The target is the transcription regulator PadR N-terminal domain-containing protein from Candidatus Bathyarchaeota archaeon.

Target sequence: MPKPKGTCGATKMKIMAVIYTHQQLGKKCYGYNIWLCLKNNFYVYMNDSDIRNVYHHLNDLRNLGYIKKCPEMSDEVKQCYKITEEGTSLKPRYDPFLAILERCALD

Starting nanobody, numbered sequentially along the chain: QVQLVESGGGLVQSGDSLRLSCTASGRTSGLFLMGWYRQAPGKRRELVADINDGGKPNYADSVKGRFTISRDNTKDTVYLQMNSLKPEDTAVYYCNAFLPDVFGEYWGKGTQVTVSS

Computed backbone of the complex, before any changes:
């Protein structure tokens, strides 16, 4: 289900947590990794078709200024994401999800 | 970019079958989902079926048991076998493809399917 523009719900905060976790581990964070992390850790009922919703959330977060595309880094076709300084200010909101993701990131 | 070309639409009678195909070309590396949406006049575009790169399909309830989606990854082509067609299946059918690595979503121009009684 799409969320209204300008709204930062729980799914957006989980996405922020995924991106933050990759950054702390020095790993590039691509949309596919974000989708897998969401599916495996938060949304056991998410099906493959729901990946499009992750795309819409990422676009919303970028338009709100909380994430940006990596300056280059993608090899040819891959796009990775980074949290902006503005997005860092949201950490108290995505902080609760980080403990869950740290266990997943060790997989 | 990715281009999608559909074929196989047409006019048929209730109870008939049709087979749609859609071929993706261009930068198709990482093509995860391919599938079909449809839109009847005055209605919203709705998912009919999609299939991932491992061959796992997903169907709308209204077509389960009548439609079968399949995919040939060597040709980047998706097929929709539509059996037991009903007048309610009349719509423009749009091919859709999703490439998560670049967050690219692509649409074909659509092919008309018309089912008369």

All structures and outcomes here are computed predictions, not measurements.

Step 1 is D101R, in the nanobody's CDR3. Asp101 rests against target Lys78 and forms a backbone-to-backbone hydrogen bond with target Gln79. What is the expected affinity change?

Result: A decrease. The variant cannot be placed reliably on the target. A positive arginine may be repelled by Lys78, so Asp101 stays.

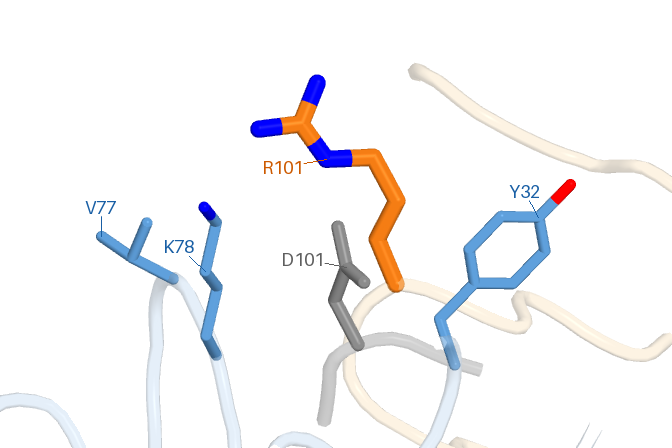
D101R near target Tyr32, Val77 and Lys78, with the old side chain gray, the new one orange and target residues blue. Dashes in these pictures mark polar contacts in a single prediction; only those that persist from model to model count as bonds in the text.

Step 2 is F32Y, in CDR1, where Phe32 lies against target Asp48 and Ile51. Is the predicted binding better, worse or tied?

Result: Worse, and no dependable binding arrangement emerges. Tyrosine adds only a hydroxyl, which suggests that this spot resists extra polarity or length.

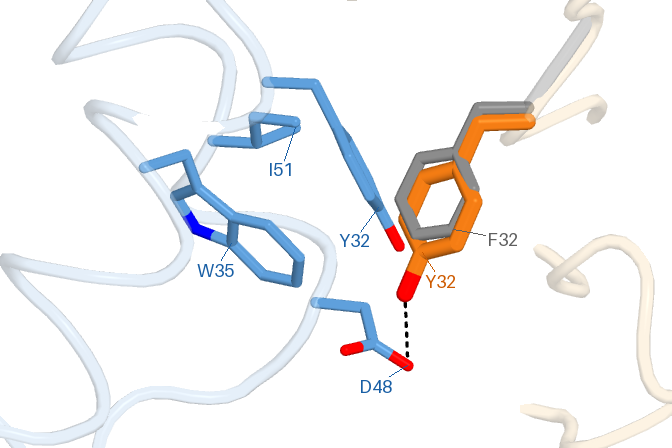
F32Y beside target Tyr32, Trp35, Asp48 and Ile51.

Step 3 is G104E, in CDR3. Gly104 has no consistent contact with the target. Does the replacement sacrifice predicted binding strength?

Result: No, predicted strength improves, and G104E is carried forward. Glu104 hydrogen-bonds to target Tyr55. Nanobody Phe103 gains contact with target Ile51 but loses its backbone hydrogen bond to Tyr55, while nanobody Phe98 and Pro100 lose contact with target Arg52 and Ile51, respectively. The new bond, perhaps helped by a less flexible loop, seems to outweigh these losses.

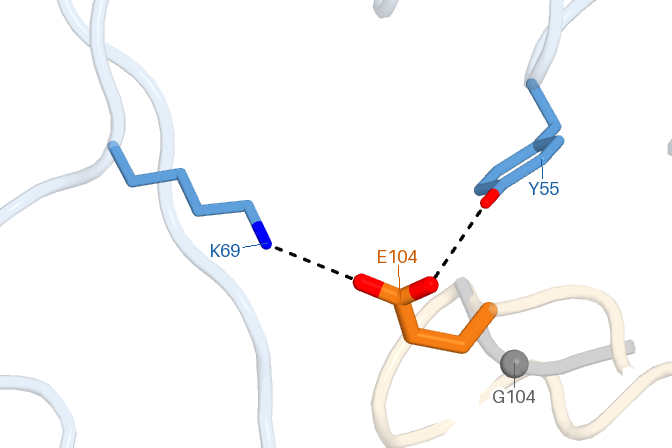
G104E with target Tyr55 and Lys69.

Step 4 is N52D, in CDR2, where Asn52 hydrogen-bonds to target Asp48. True or false: the replacement is predicted to cost some binding.

Result: True, and the predicted loss is large, leaving the complex uncertain. Aspartate cannot donate a hydrogen bond as the amide can, and its charge probably repels Asp48.

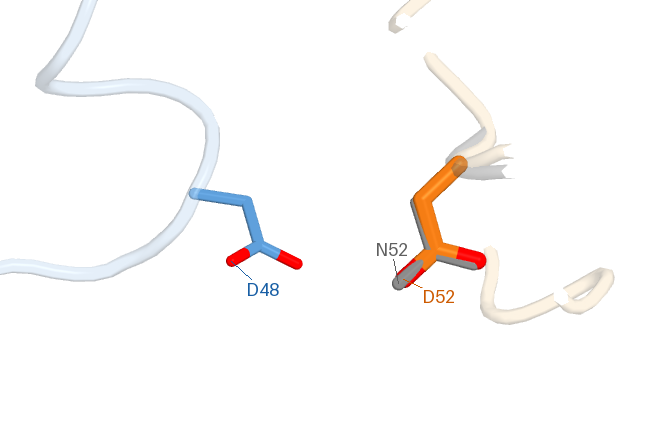
N52D laid onto the earlier design's pose, with target Asp48.

Step 5 is N58V, also in CDR2. Asn58 hydrogen-bonds to target Ser49. Does valine make the modelled binding better?

Result: Yes, modelled binding goes up, and N58V joins G104E in the best design so far. Val58 only grazes target Asn47 and Ser49, so the contacts do not explain the gain.

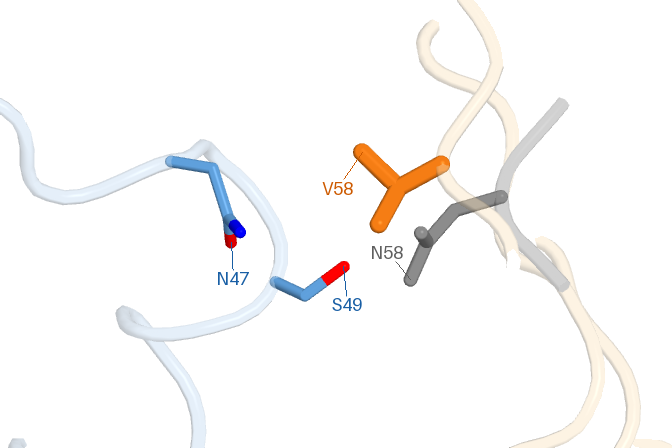
N58V next to target Asn47 and Ser49.

Step 6 is L33R, in CDR1, where Leu33 now touches target Asp48 and Arg52. Relative to the best design so far, is it expected to raise or lower binding?

Result: Lower it, most likely by a lot. No clear placement is found. Although arginine might pair with Asp48, it probably crowds the site and repels Arg52.

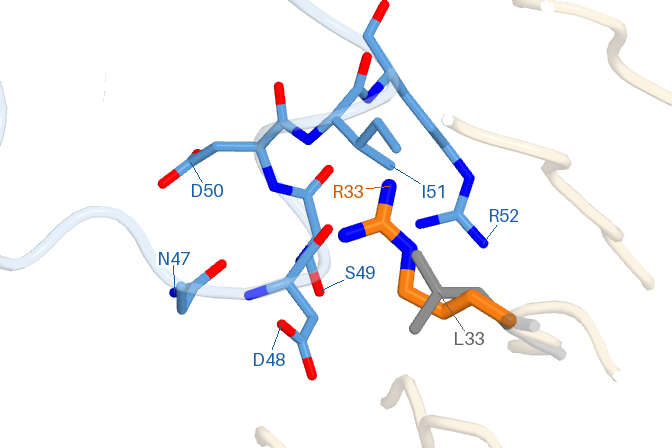
L33R superimposed on the earlier design's pose, with target residues Asn47 through Arg52.

Step 7 is D50W, in CDR2. The nanobody's Asp50 hydrogen-bonds to target Ser49 and forms a salt bridge with target Arg52. What change in affinity is expected?

Result: A large decrease, with no trustworthy model of the complex. Tryptophan removes the charge that pairs with Arg52 and is probably too bulky here.

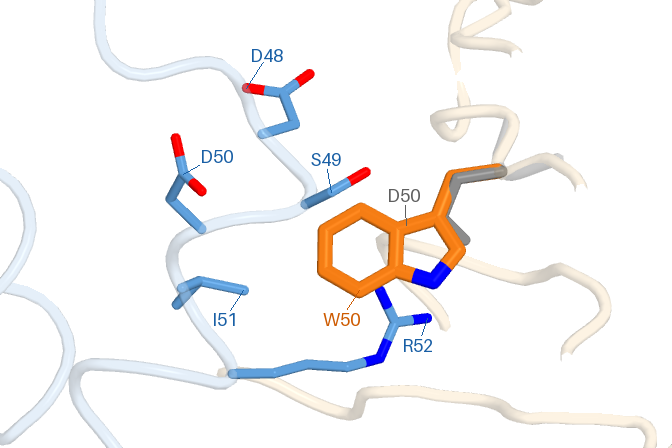
D50W overlaid on the earlier design's pose, with target residues Asp48 through Arg52.

Step 8 is F103Y, in CDR3. Phe103 nestles among target Gly31, Tyr32, Ile51, Val54, Tyr55 and Leu58. Which describes the prediction: better, worse or a tie?

Result: Far worse, and the nanobody's position becomes uncertain. This largely nonpolar pocket may offer the added hydroxyl neither room nor a suitable partner.

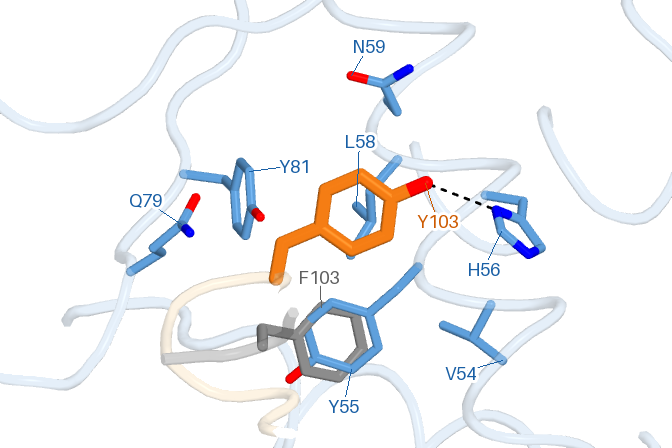
F103Y among target residues including Val54, Tyr55, Leu58 and Tyr81.

Step 9 is F98M, in CDR3, where Phe98 presses against target Ile51 and Tyr55. Does methionine sacrifice computed binding strength?

Result: Yes, computed strength falls sharply, and no reliable fit appears. Methionine is also hydrophobic, so the flat, rigid ring is probably what matters.

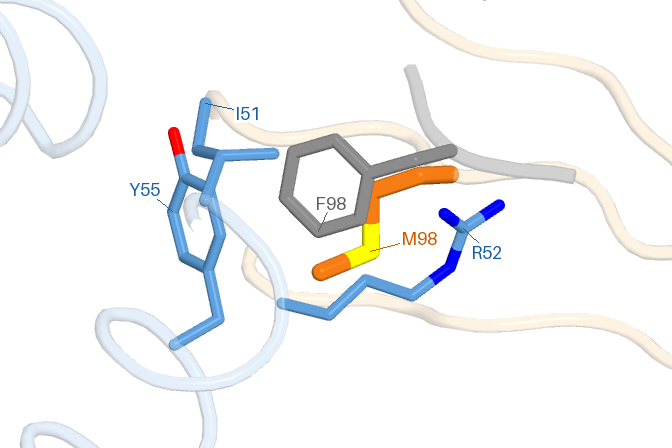
F98M with target Ile51, Arg52 and Tyr55.

Step 10 is P100L, in CDR3. Pro100 touches target Tyr32. True or false: leucine is expected to cost the nanobody some binding.

Result: False; predicted binding gains greatly, and P100L is kept alongside G104E and N58V. Leu100 retains the Tyr32 contact and reaches target Trp35. Nanobody Phe32 gains contact with target Trp35 and Ile51, and nanobody Asp101 with target Lys78. Leucine plausibly completes a hydrophobic cluster around Trp35, and removing proline's backbone constraint may help the loop settle.

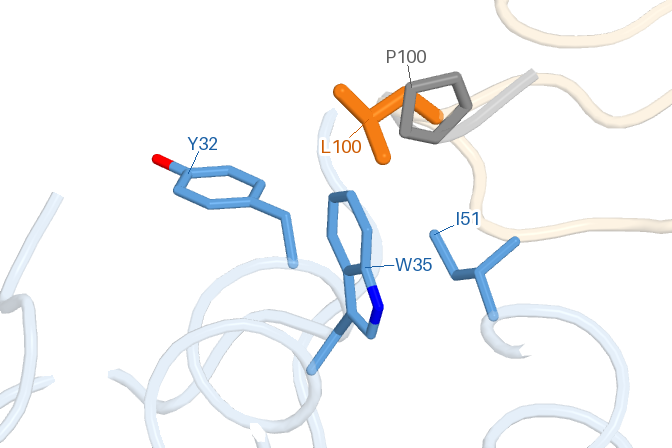
P100L beside target Tyr32, Trp35 and Ile51.

Step 11 is V102I, in CDR3, where Val102 only brushes target Val77 and Gln79. Is the nanobody predicted to bind better?

Result: No, predicted binding stays about the same, and Val102 remains. Ile102 sits more firmly against Val77, while nanobody Asn96 loses its packing against target Arg52. The two changes may offset each other.

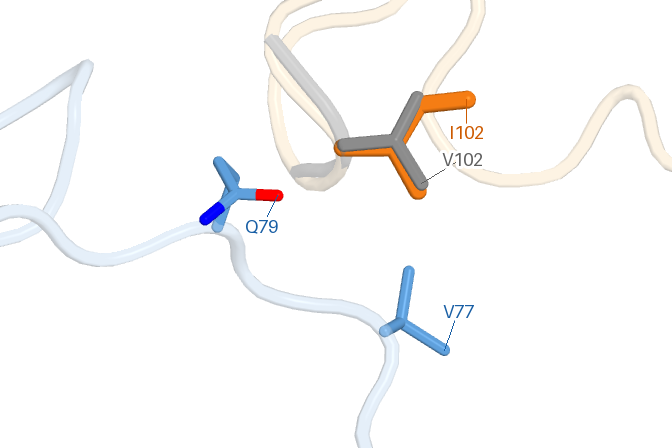
V102I near target Val77 and Gln79.

Step 12 is V58I, in CDR2. Val58 makes only glancing contact with target Ser49. Against the best design so far, is isoleucine expected to raise or lower binding?

Result: Neither; predicted binding is essentially unchanged, so Val58 stays. Ile58 leans on target Asn47, but a hydrocarbon against this polar residue apparently adds little.

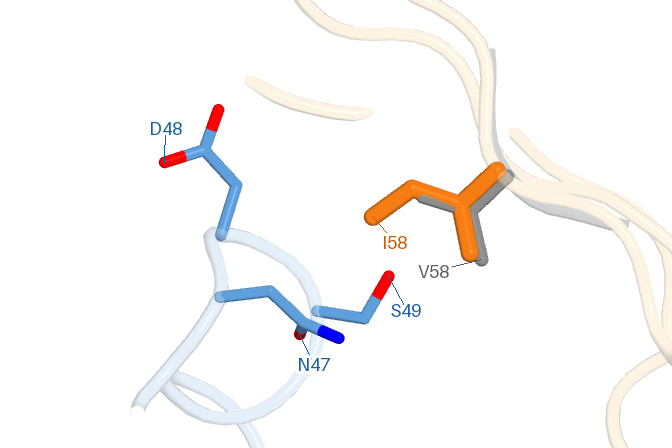
V58I with target Asn47, Asp48 and Ser49.

Step 13 is F103Q. In CDR3, Phe103 now contacts target Gly31, Tyr32, Ile51, Tyr55 and Leu58. How is affinity expected to change?

Result: A large decrease, without a convincing bound structure. A polar amide is probably a poor substitute for a ring in these nonpolar surroundings.

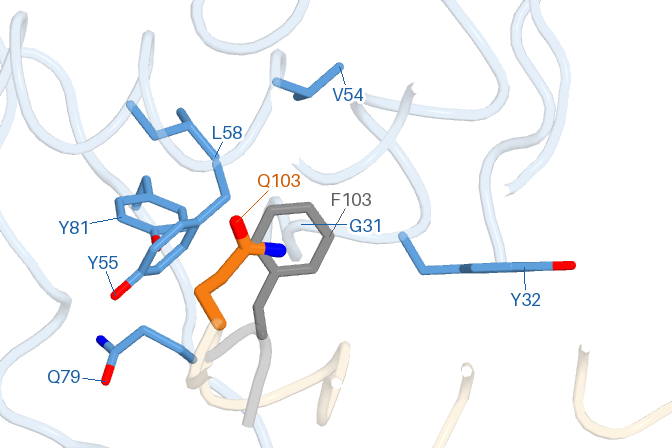
F103Q among target residues including Gly31, Tyr32, Tyr55 and Leu58.

Step 14 is F103L, which offers leucine to the same pocket that Phe103 fills. Is modelled binding better, worse or tied?

Result: Far worse, with the binding geometry unresolved. Hydrophobicity alone appears insufficient, since leucine lacks the broad aromatic face that phenylalanine presents to the pocket.

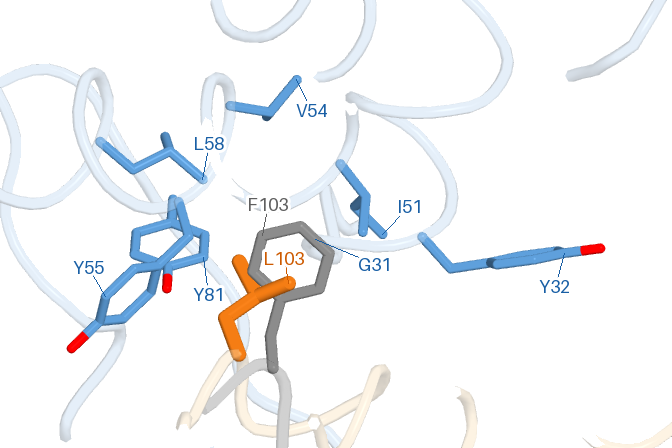
F103L with target residues including Tyr32, Ile51, Tyr55 and Leu58.

Step 15 is F32D, in CDR1, where Phe32 now lies against target Trp35, Asp48 and Ile51. Does this sacrifice predicted binding strength?

Result: Yes, a great deal of it. Nanobody Asp32 keeps no stable contact, Leu100 loses target Trp35, and Asp101 loses both target Lys78 and its backbone bond to target Gln79. Nanobody Asp50, Phe98 and Leu100 gain packing against target Ser49, Arg52 and Ile51, respectively, without making up the difference. As with tyrosine, polarity seems unwelcome here, and repulsion from Asp48 may deepen the loss.

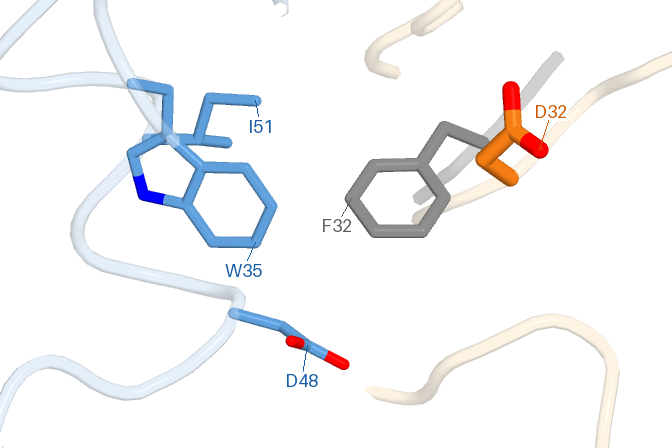
F32D beside target Trp35, Asp48 and Ile51.

Step 16 is L33R again, now in the design carrying Leu100. In CDR1, Leu33 still touches target Asp48 and Arg52. True or false: the replacement costs predicted binding.

Result: True, the predicted loss is again large, and the complex is again poorly defined. The change in CDR3 apparently does nothing to relieve the likely conflict with Arg52.

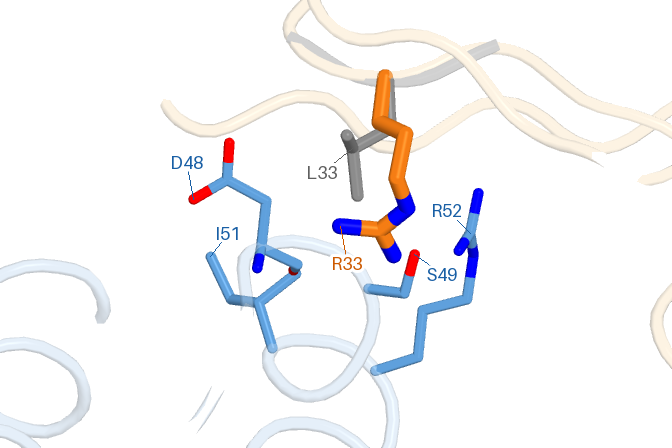
L33R laid over the earlier design's pose, with target Asp48, Ser49, Ile51 and Arg52.

Step 17 is F103V, replacing the CDR3 ring that sits among target Gly31, Tyr32, Ile51, Tyr55 and Leu58. Does valine improve computed binding?

Result: No, computed binding is much worse, and no secure placement emerges. Valine is probably too short to fill the pocket. Together with tyrosine, glutamine and leucine, it points to a site closely matched to an unsubstituted phenyl ring.

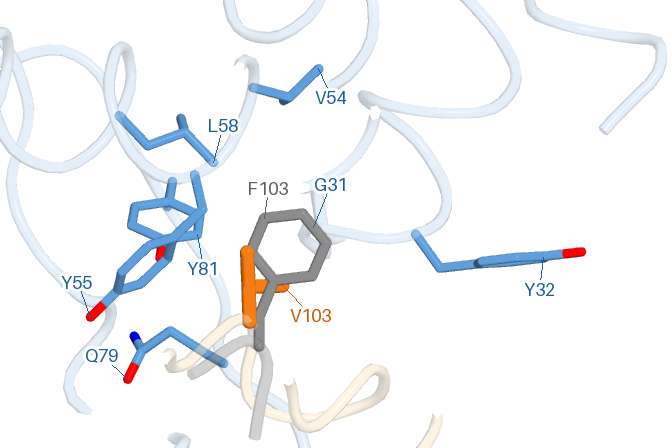
F103V amid target residues including Gly31, Tyr32, Tyr55 and Leu58.

Step 18 is E105Y, in CDR3. Glu105 forms a salt bridge with target Arg52, rests on target Tyr55 and hydrogen-bonds to target His56. Compared with the best design so far, is tyrosine expected to raise or lower binding?

Result: Lower it, most likely. Tyr105 touches the same residues and still bonds to His56. On the nanobody, Tyr37 gains a hydrogen bond to target Arg52, and Phe98 settles against that arginine. However, the salt bridge is gone, as is the bond from nanobody Glu104 to Tyr55, and these seem to matter more than the added contacts.

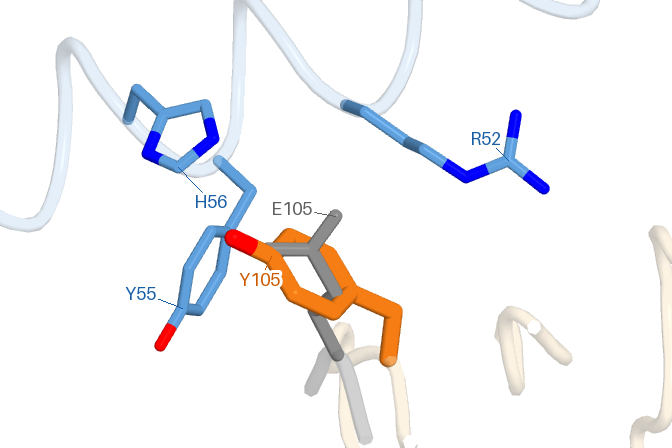
E105Y with target Arg52, Tyr55 and His56.

The best design overall carries N58V, P100L and G104E. It is predicted to bind far better than the starting nanobody, with a confidently modelled interface.

Final sequence: QVQLVESGGGLVQSGDSLRLSCTASGRTSGLFLMGWYRQAPGKRRELVADINDGGKPVYADSVKGRFTISRDNTKDTVYLQMNSLKPEDTAVYYCNAFLLDVFEEYWGKGTQVTVSS

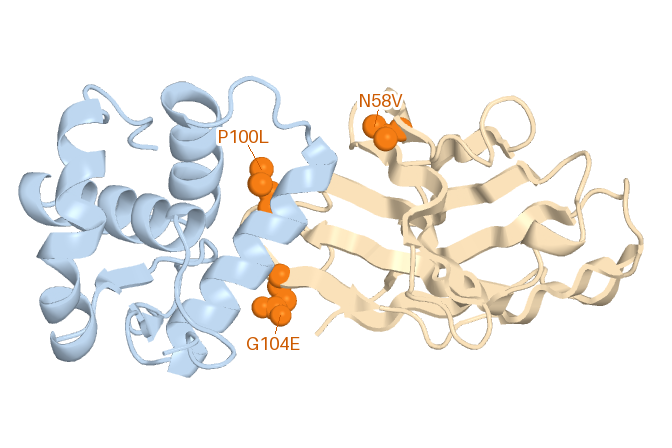
The whole final complex, with the target pale blue, the nanobody pale orange and the side chains that differ from the start as orange spheres.

The predictions favor a nanobody with closely fitted nonpolar side chains: Phe103 in the pocket by target Tyr32, Tyr55 and Leu58, Phe98 against target Ile51 and Tyr55, and Phe32 and Leu100 around target Trp35. Around these, they favor nanobody Asp50 and Glu105 as acidic partners for target Arg52, with neutral Leu33 alongside. The nanobody's Asn52 suits target Asp48, its Asp101 suits target Lys78, and its Glu104 suits target Tyr55. Valine and isoleucine serve about equally at nanobody positions 58 and 102.

The predictions disfavor placing like charges beside target Asp48, Arg52 or Lys78, trading salt bridges for aromatic bulk, and adding polarity at nanobody position 32. At positions 98 and 103 they favor keeping phenylalanine, even over seemingly conservative replacements.